# Side-chain swaps in a nanobody against an Aspergillus ABM domain-containing protein

Target, an ABM domain-containing protein from Aspergillus (possibly one domain of it): MTLVLAVWEKDGHLMKSQPGFLHAQLHKGIDNSNLILNIATWESVEALRNAYQQEIFQKTLEEYPKGTIIYQHIVQKVAVLRFH

Starting binder, a 119-residue nanobody: EVQLVESGGGLVQPGGSLRLSCAASGRTGIIYAMGWFRQAPGQEREFVALIELGGGRTDYSDSAKGRFTISRDNAKNTVYLQMNSLKPEDTGVYFCAAKLRIFSDFYYWGQGTQVTVSS

Computed backbone of the complex, before any changes:
Amino acid sequence: MTLVLAVWEKDGHLMKSQPGFLHAQLHKGIDNSNLILNIATWESVEALRNAYQQEIFQKTLEEYPKGTIIYQHIVQKVAVLRFH
Amino acid sequence: EVQLVESGGGLVQPGGSLRLSCAASGRTGIIYAMGWFRQAPGQEREFVALIELGGGRTDYSDSAKGRFTISRDNAKNTVYLQMNSLKPEDTGVYFCAAKLRIFSDFYYWGQGTQVTVSS
């Protein structure tokens, strides 16, 4: 976890400097889960595309611990209503 | 770091078929997509096909559509290119490539395997 958090913070600082980045939050699974979930929000797909064309964003992924498996998906928020 | 090793190239007559393989090793868990490019002598390297490893989405160049099929073996970190109805213009060195993020350029490259289509 500590190394994963450190790499995520480095990646996050790179994202924060990019036009159109809004925010990101890292979540850790509980109840014996080893899932780690990052949710990042950008103003647009184009902003994300422009940022991810930079080689540094691929190079940073290699800093995660060996054996890390990363799944990447582009999603859109479809509900504005929040349940509390 | 990711290593990519191609195999399955060779000499084939027009109308024939070949199956290329690309075995990935190293940091394979961070690969977003794998694909194939080709380069004929004196020509620029050109895109042939890709497959996203997370959902299996594929994409093909116009010249590959209908003749070539990209696929993967989840258990072996291996991607295949089935090439049917081969033509002399398909001749070239075929490179496997991998990228680590959606929208990124291909970042890792194999050494290439020669495909020659000739009578």

The site combines a helical surface of the target, from V45 to E62, with loop residues from Y64 to I74. The binder's CDR3 (contacts at positions 100 to 108) lies mainly against the helical part, while CDR1 (27 to 32) reaches L61, E62 and the loop. Numbering is sequential along each chain, with no antibody scheme.

All structures and binding outcomes here are predicted, not measured. Each step makes its swaps in the binder and is compared with the parent, the best design so far.

## Step 1: R to F at position 101, Y to R at position 108

With these swaps, predicted binding gets worse, and the parent stays. In CDR3, R101 forms a salt bridge with target D11, hydrogen bonds to Y52 and the F57 backbone, and packs against Y52, F57 and L61. F101 gives up the polar links but extends the packing to Q58 and Q72. R108 replaces a hydrogen bond to target E62 with a salt bridge, while binder Y107 loses target E55. Neither swap can be blamed alone.

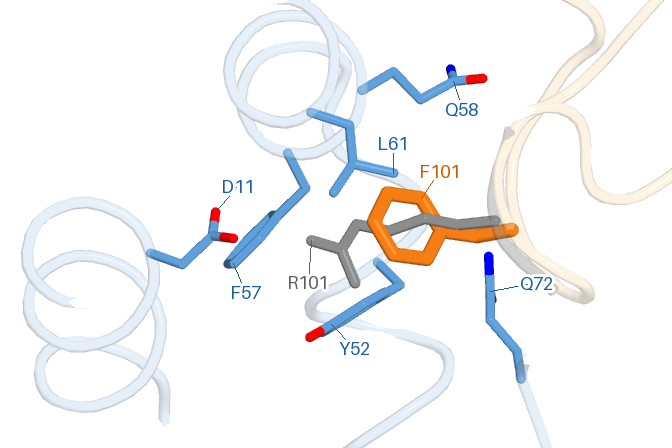
R to F at position 101 near target D11, Y52, F57 and L61, with the old side chain gray, the new one orange and target residues blue. Only one of the repeated predictions is pictured each time, with dashes for its possible hydrogen bonds; only those that persist from model to model count as bonds in the text.

## Step 2: R to D at position 101, Y to F at position 108

According to the structural model, this pair decreases binding, so it is dropped. D101 still touches target Y52 and hydrogen bonds to Q58, but loses D11, F57 and L61. A short acid is probably a poor match for this largely hydrophobic patch. F108 stays against target E62, without a hydroxyl to bond to it.

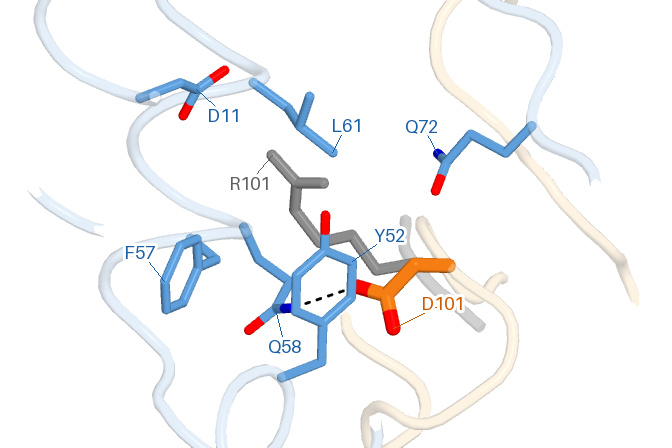
R to D at position 101, with target D11, Y52, F57, Q58 and L61.

## Step 3: L to Y at position 100, Y to R at position 108

What these swaps do to predicted binding is strengthen it, and both enter the parent. Y100 keeps leucine's backbone hydrogen bonds to target Q58 and Q72, adds packing against L61 and E62, and hydrogen bonds to E62. R108 forms a salt bridge with that same glutamate. Surrounding the acid with a hydroxyl and a positive charge plausibly helps, though the credit cannot be divided.

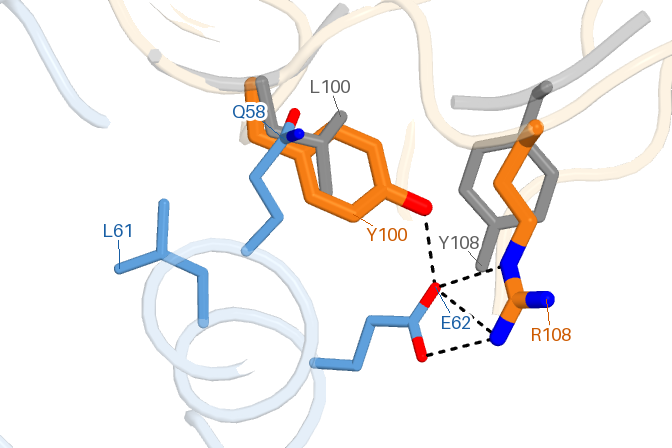
L to Y at position 100 and Y to R at position 108, with target Q58, L61 and E62.

## Step 4: S to R at position 104, D to E at position 105

When it comes to this pair, predicted binding gets far worse, and the parent is kept. Binder S104 hydrogen bonds to the target's Y52 backbone and sits against Q58, which the backbone of binder D105 also bonds to. The variant cannot be placed reliably, so its contacts are unknown. Longer side chains may crowd this close approach to the helix.

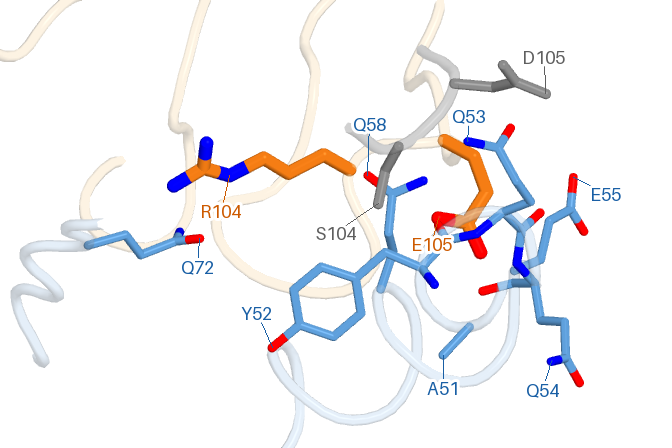
S to R at position 104 and D to E at position 105, laid onto the parent's pose near target Y52, Q53, E55 and Q58.

## Step 5: I to L at position 30, D to N at position 105

The structural model has these swaps increasing binding, and both are carried forward. In CDR1, L30 lies against target L61, E62 and I70, as isoleucine does. N105 keeps the backbone hydrogen bond to target Q58. The contacts do not explain the gain, although removing a negative charge could suit a site containing E55 and E62.

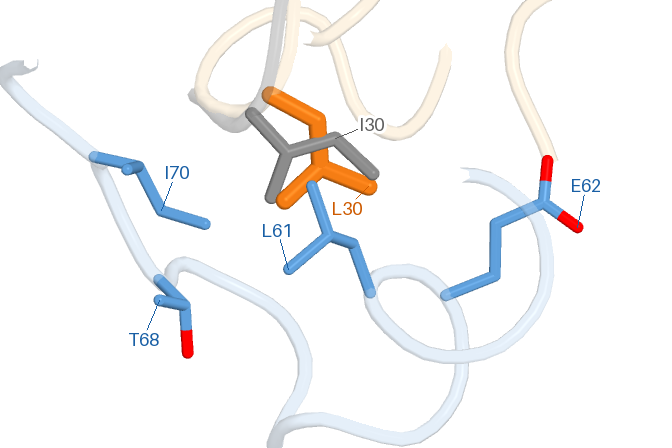
I to L at position 30, with target L61, E62, T68 and I70.

## Step 6: Y to F at position 32, Y to Q at position 107

The predicted effect on binding is to weaken it greatly, so neither swap is kept. F32 preserves CDR1's contact with target Q72. In CDR3, Y107 spans target E55, Q58 and K59, whereas Q107 reaches only Q58. Binder Y100 also loses its hold on Q58. The missing ring at 107 is a plausible cause, but it is not isolated.

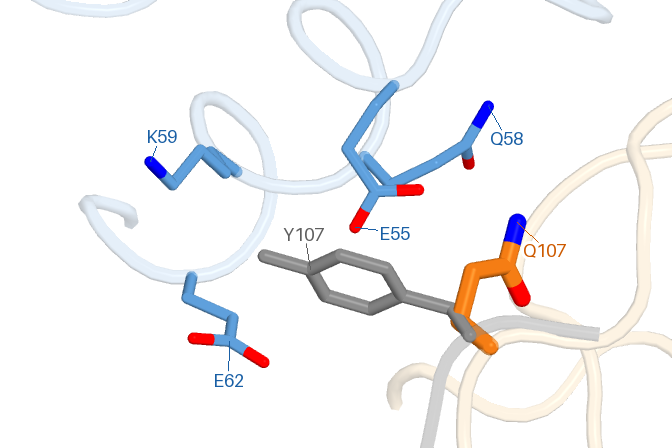
Y to Q at position 107, with target E55, Q58, K59 and E62.

## Step 7: G to T at position 29, Y to N at position 107

Here predicted binding gets worse, and the parent stands. Binder G29 makes a backbone-to-backbone hydrogen bond with target I70. T29 instead bonds to the T68 backbone and rests against I69, suggesting that a side chain shifts how the loops meet. N107, like glutamine, keeps target Q58 but loses E55 and K59.

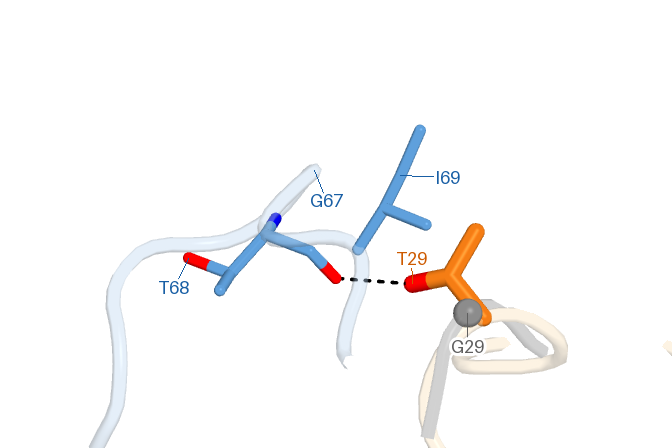
G to T at position 29, with target G67, T68 and I69.

## Step 8: R to K at position 101, N to G at position 105

According to the model, this pair sharply decreases binding, and it is discarded. No trustworthy pose emerges to show what becomes of R101's contacts around target Y52 or N105's bond to Q58. Lysine keeps the charge but lacks arginine's flat hydrogen-bonding group, and glycine may loosen CDR3. Either could contribute.

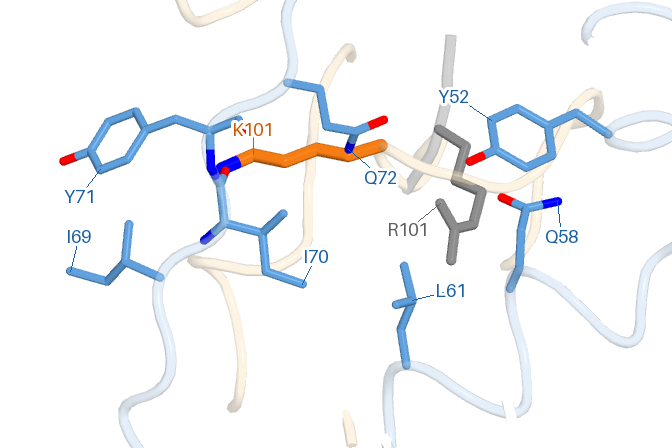
R to K at position 101, laid onto the parent's pose near target Y52, Q58, L61 and Q72.

## Step 9: Y to I at position 32, R to K at position 108

What this pair does to modelled binding is weaken it, leaving the parent unchanged. I32 loses tyrosine's packing against target Q72 and only grazes I70, perhaps for lack of reach. K108 retains the salt bridge to target E62. The binder's E1 also comes near E62, where like charges may repel.

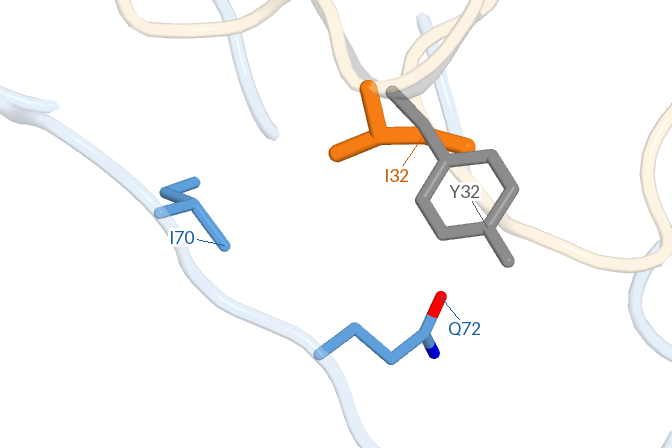
Y to I at position 32, with target I70 and Q72.

## Step 10: G to I at position 54, Y to L at position 100

With these swaps, predicted binding declines, and neither is retained. Binder G54, in CDR2, has no consistent contact, while I54 reaches target Y71. L100, however, loses the hydrogen bond to target E62, the packing against L61 and the backbone bond to Q58. The added contact at the edge apparently does not offset these central losses.

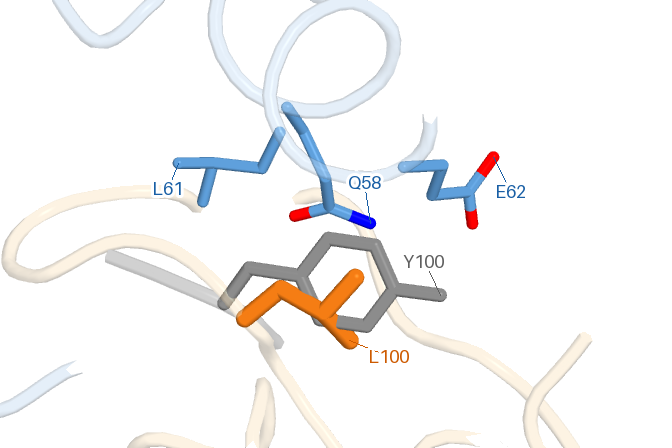
Y to L at position 100, with target Q58, L61 and E62.

## Step 11: R to M at position 101

In the structural model, this single swap decreases binding, so the parent keeps arginine. M101 packs against target Y52, F57, Q58 and L61, but gives up the D11 salt bridge and the hydrogen bonds. Binder L30 and Y100 both lose target L61, and S104 loses the Y52 backbone. A flexible hydrophobic chain seems not to repay those losses.

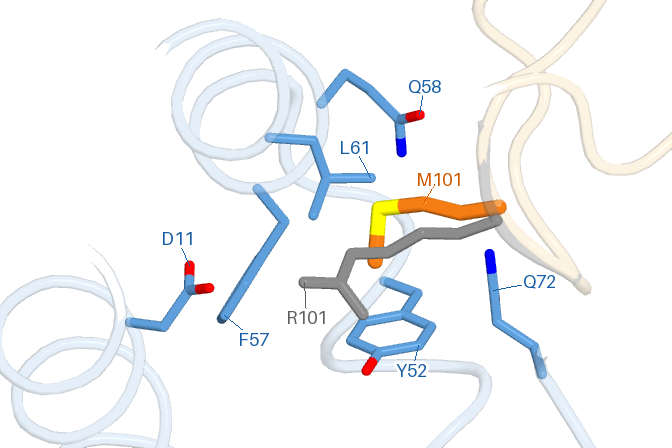
R to M at position 101, with target D11, Y52, F57, Q58 and L61.

## Step 12: I to M at position 102, Y to K at position 107

The expected effect on binding is to weaken it, and the pair is dropped. M102 touches target I74, as isoleucine does. K107 forms salt bridges with target E55 and E62 and keeps Q58, but no longer covers K59. Binder Y100 loses L61 and its hydrogen bond to E62, so the new charge pairing may come at a neighbor's expense.

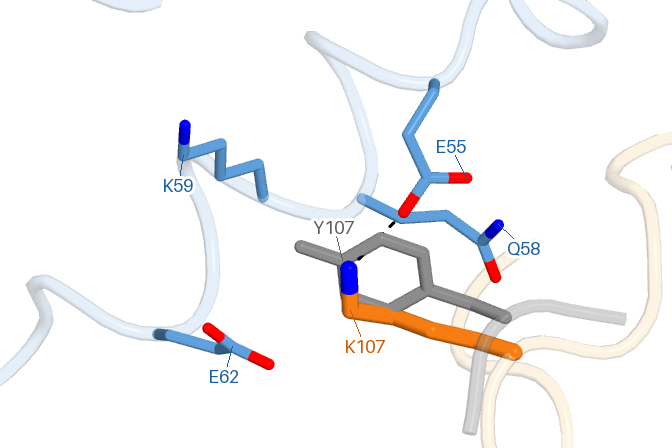
Y to K at position 107, with target E55, Q58, K59 and E62.

## Step 13: F to K at position 106, R to Y at position 108

When it comes to these swaps, predicted binding gets much worse, and the parent remains. F106 has no regular target contact, whereas K106 lies against E55 and Q58 and forms a salt bridge with E55. Y108 only brushes Q58 and E62, leaving binder R27 to pair with E62. Binder residues 103 to 105 lose backbone-mediated hydrogen bonds to the helix, which suggests that CDR3 sits less well.

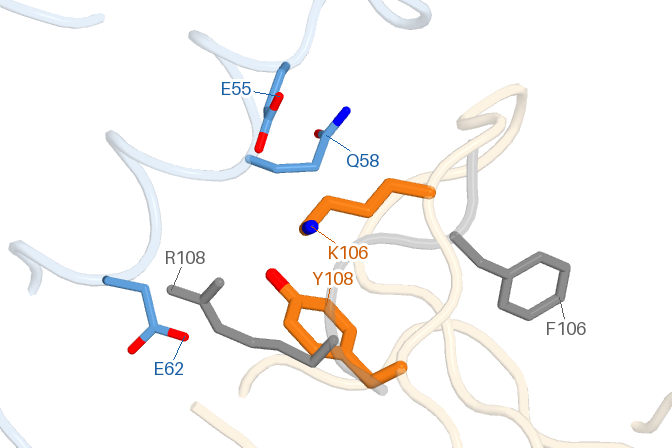
F to K at position 106 and R to Y at position 108, with target E55, Q58 and E62.

## Step 14: R to Q at position 27, L to F at position 30

According to the model, these CDR1 swaps decrease binding, so they are left out. R27 hydrogen bonds to the backbone of target E62, Y64 and P65 and lies against K66. The shorter, neutral Q27 keeps E62 and Y64 but loses P65 and K66. F30 meets the same target residues as leucine, so its bulk adds no new partner.

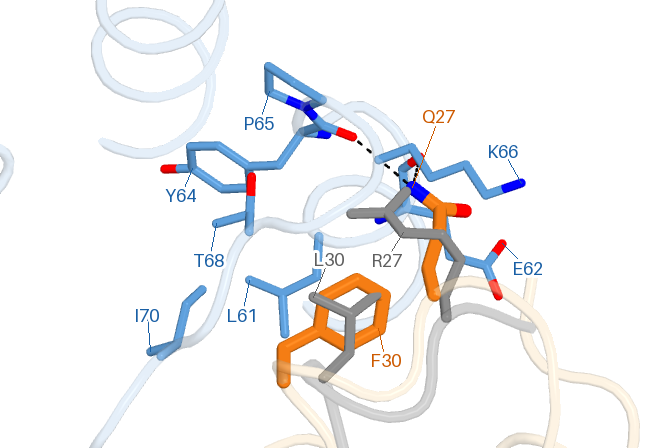
R to Q at position 27 and L to F at position 30, with target L61, E62, Y64, P65, K66 and I70.

## Step 15: G to T at position 29, R to K at position 108

What this pair does to predicted binding is weaken it, and the parent stays. T29 again trades the backbone bond with target I70 for contacts with T68 and I69, and binder L30 loses I70 too. K108 preserves the E62 salt bridge. The visible disruption centers on position 29, though lysine may share the blame.

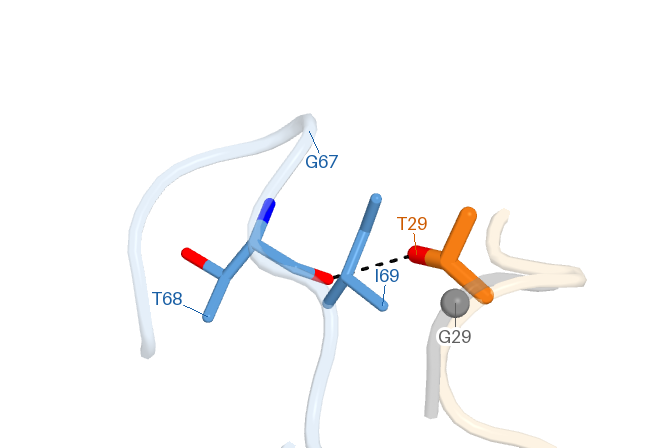
G to T at position 29, beside target G67, T68 and I69.

## Step 16: R to F at position 101

With this swap, predicted binding gets better, and F101 joins the parent. The ring packs against target Y52, F57, Q58 and L61, giving up arginine's salt bridge and hydrogen bonds, while binder I102 loses target I74. Methionine meets the same residues, so the advantage may lie in a rigid ring that fits the aromatic patch without displacing its neighbors. The same swap belongs to the losing pair in step 1, where positions 30, 100 and 105 differ, so its value may depend on context.

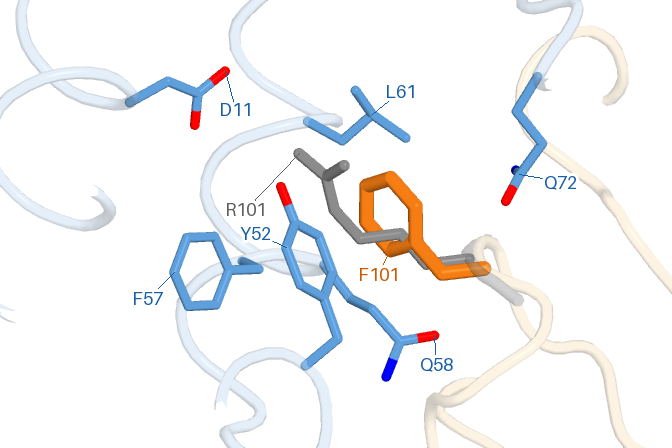
R to F at position 101, with target D11, Y52, F57, Q58 and L61.

## Step 17: L to I at position 30, Y to L at position 100

The structural model has this pair greatly decreasing binding, and the parent is kept. I30 adds contact with target I70, but L100 loses both its packing and its hydrogen bond with E62. Binder R27 also loses target P65, and F103 loses Q53. Together with step 10, this suggests that Y100 matters, although neither step tests it alone.

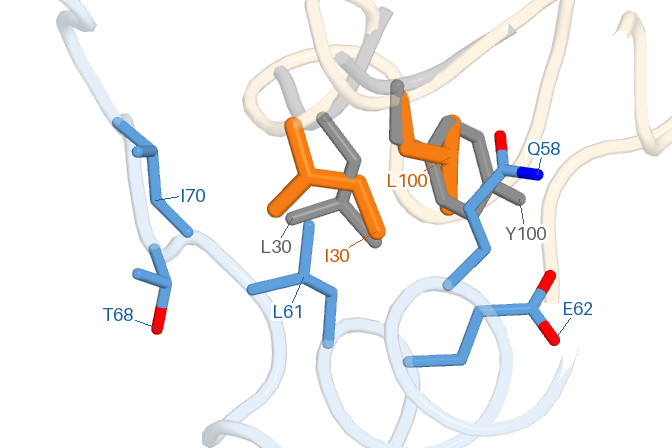
Y to L at position 100 and L to I at position 30, with target Q58, L61, E62 and I70.

## The final design

The best design overall comes from step 16: EVQLVESGGGLVQPGGSLRLSCAASGRTGLIYAMGWFRQAPGQEREFVALIELGGGRTDYSDSAKGRFTISRDNAKNTVYLQMNSLKPEDTGVYFCAAKYFIFSNFYRWGQGTQVTVSS

It carries L30, Y100, F101, N105 and R108. Its predicted binding is far better than the starting binder's, and its interface is modelled with confidence.

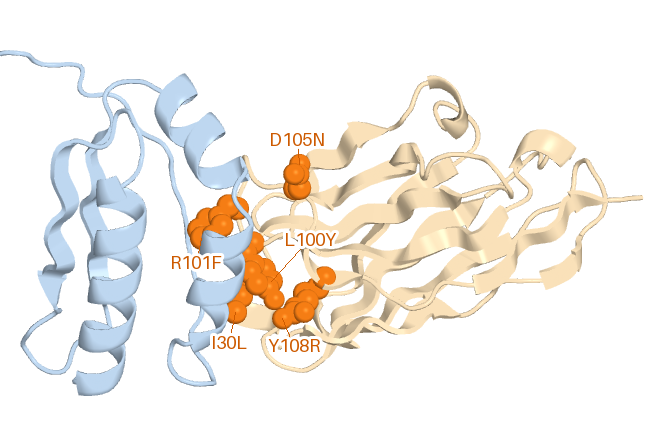
The whole final complex, with the target pale blue, the binder pale orange and the side chains that differ from the start as orange spheres.

## What this target wants

The predictions favor an aromatic CDR3 against the helical surface. Binder Y100 grips target Q58, L61 and E62, F101 covers Y52 and F57, and Y107 spans E55, Q58 and K59. F103, never varied, lies against target V45, L48, R49 and I74. Around these rings, the favored design has a small S104, a neutral N105 and R108 paired with target E62. In CDR1 it has R27 reaching the target backbone, G29 bonding to I70, leucine at 30 and tyrosine at 32.

The predictions disfavor methionine or aspartate at 101, leucine at 100, threonine at 29, longer side chains at 104 and 105, and loss of the ring at 107. Added lysines at 106 or 107 make salt bridges without improving predicted binding. Only position 101 is tested by single swaps, so the other preferences are inferred from pairs.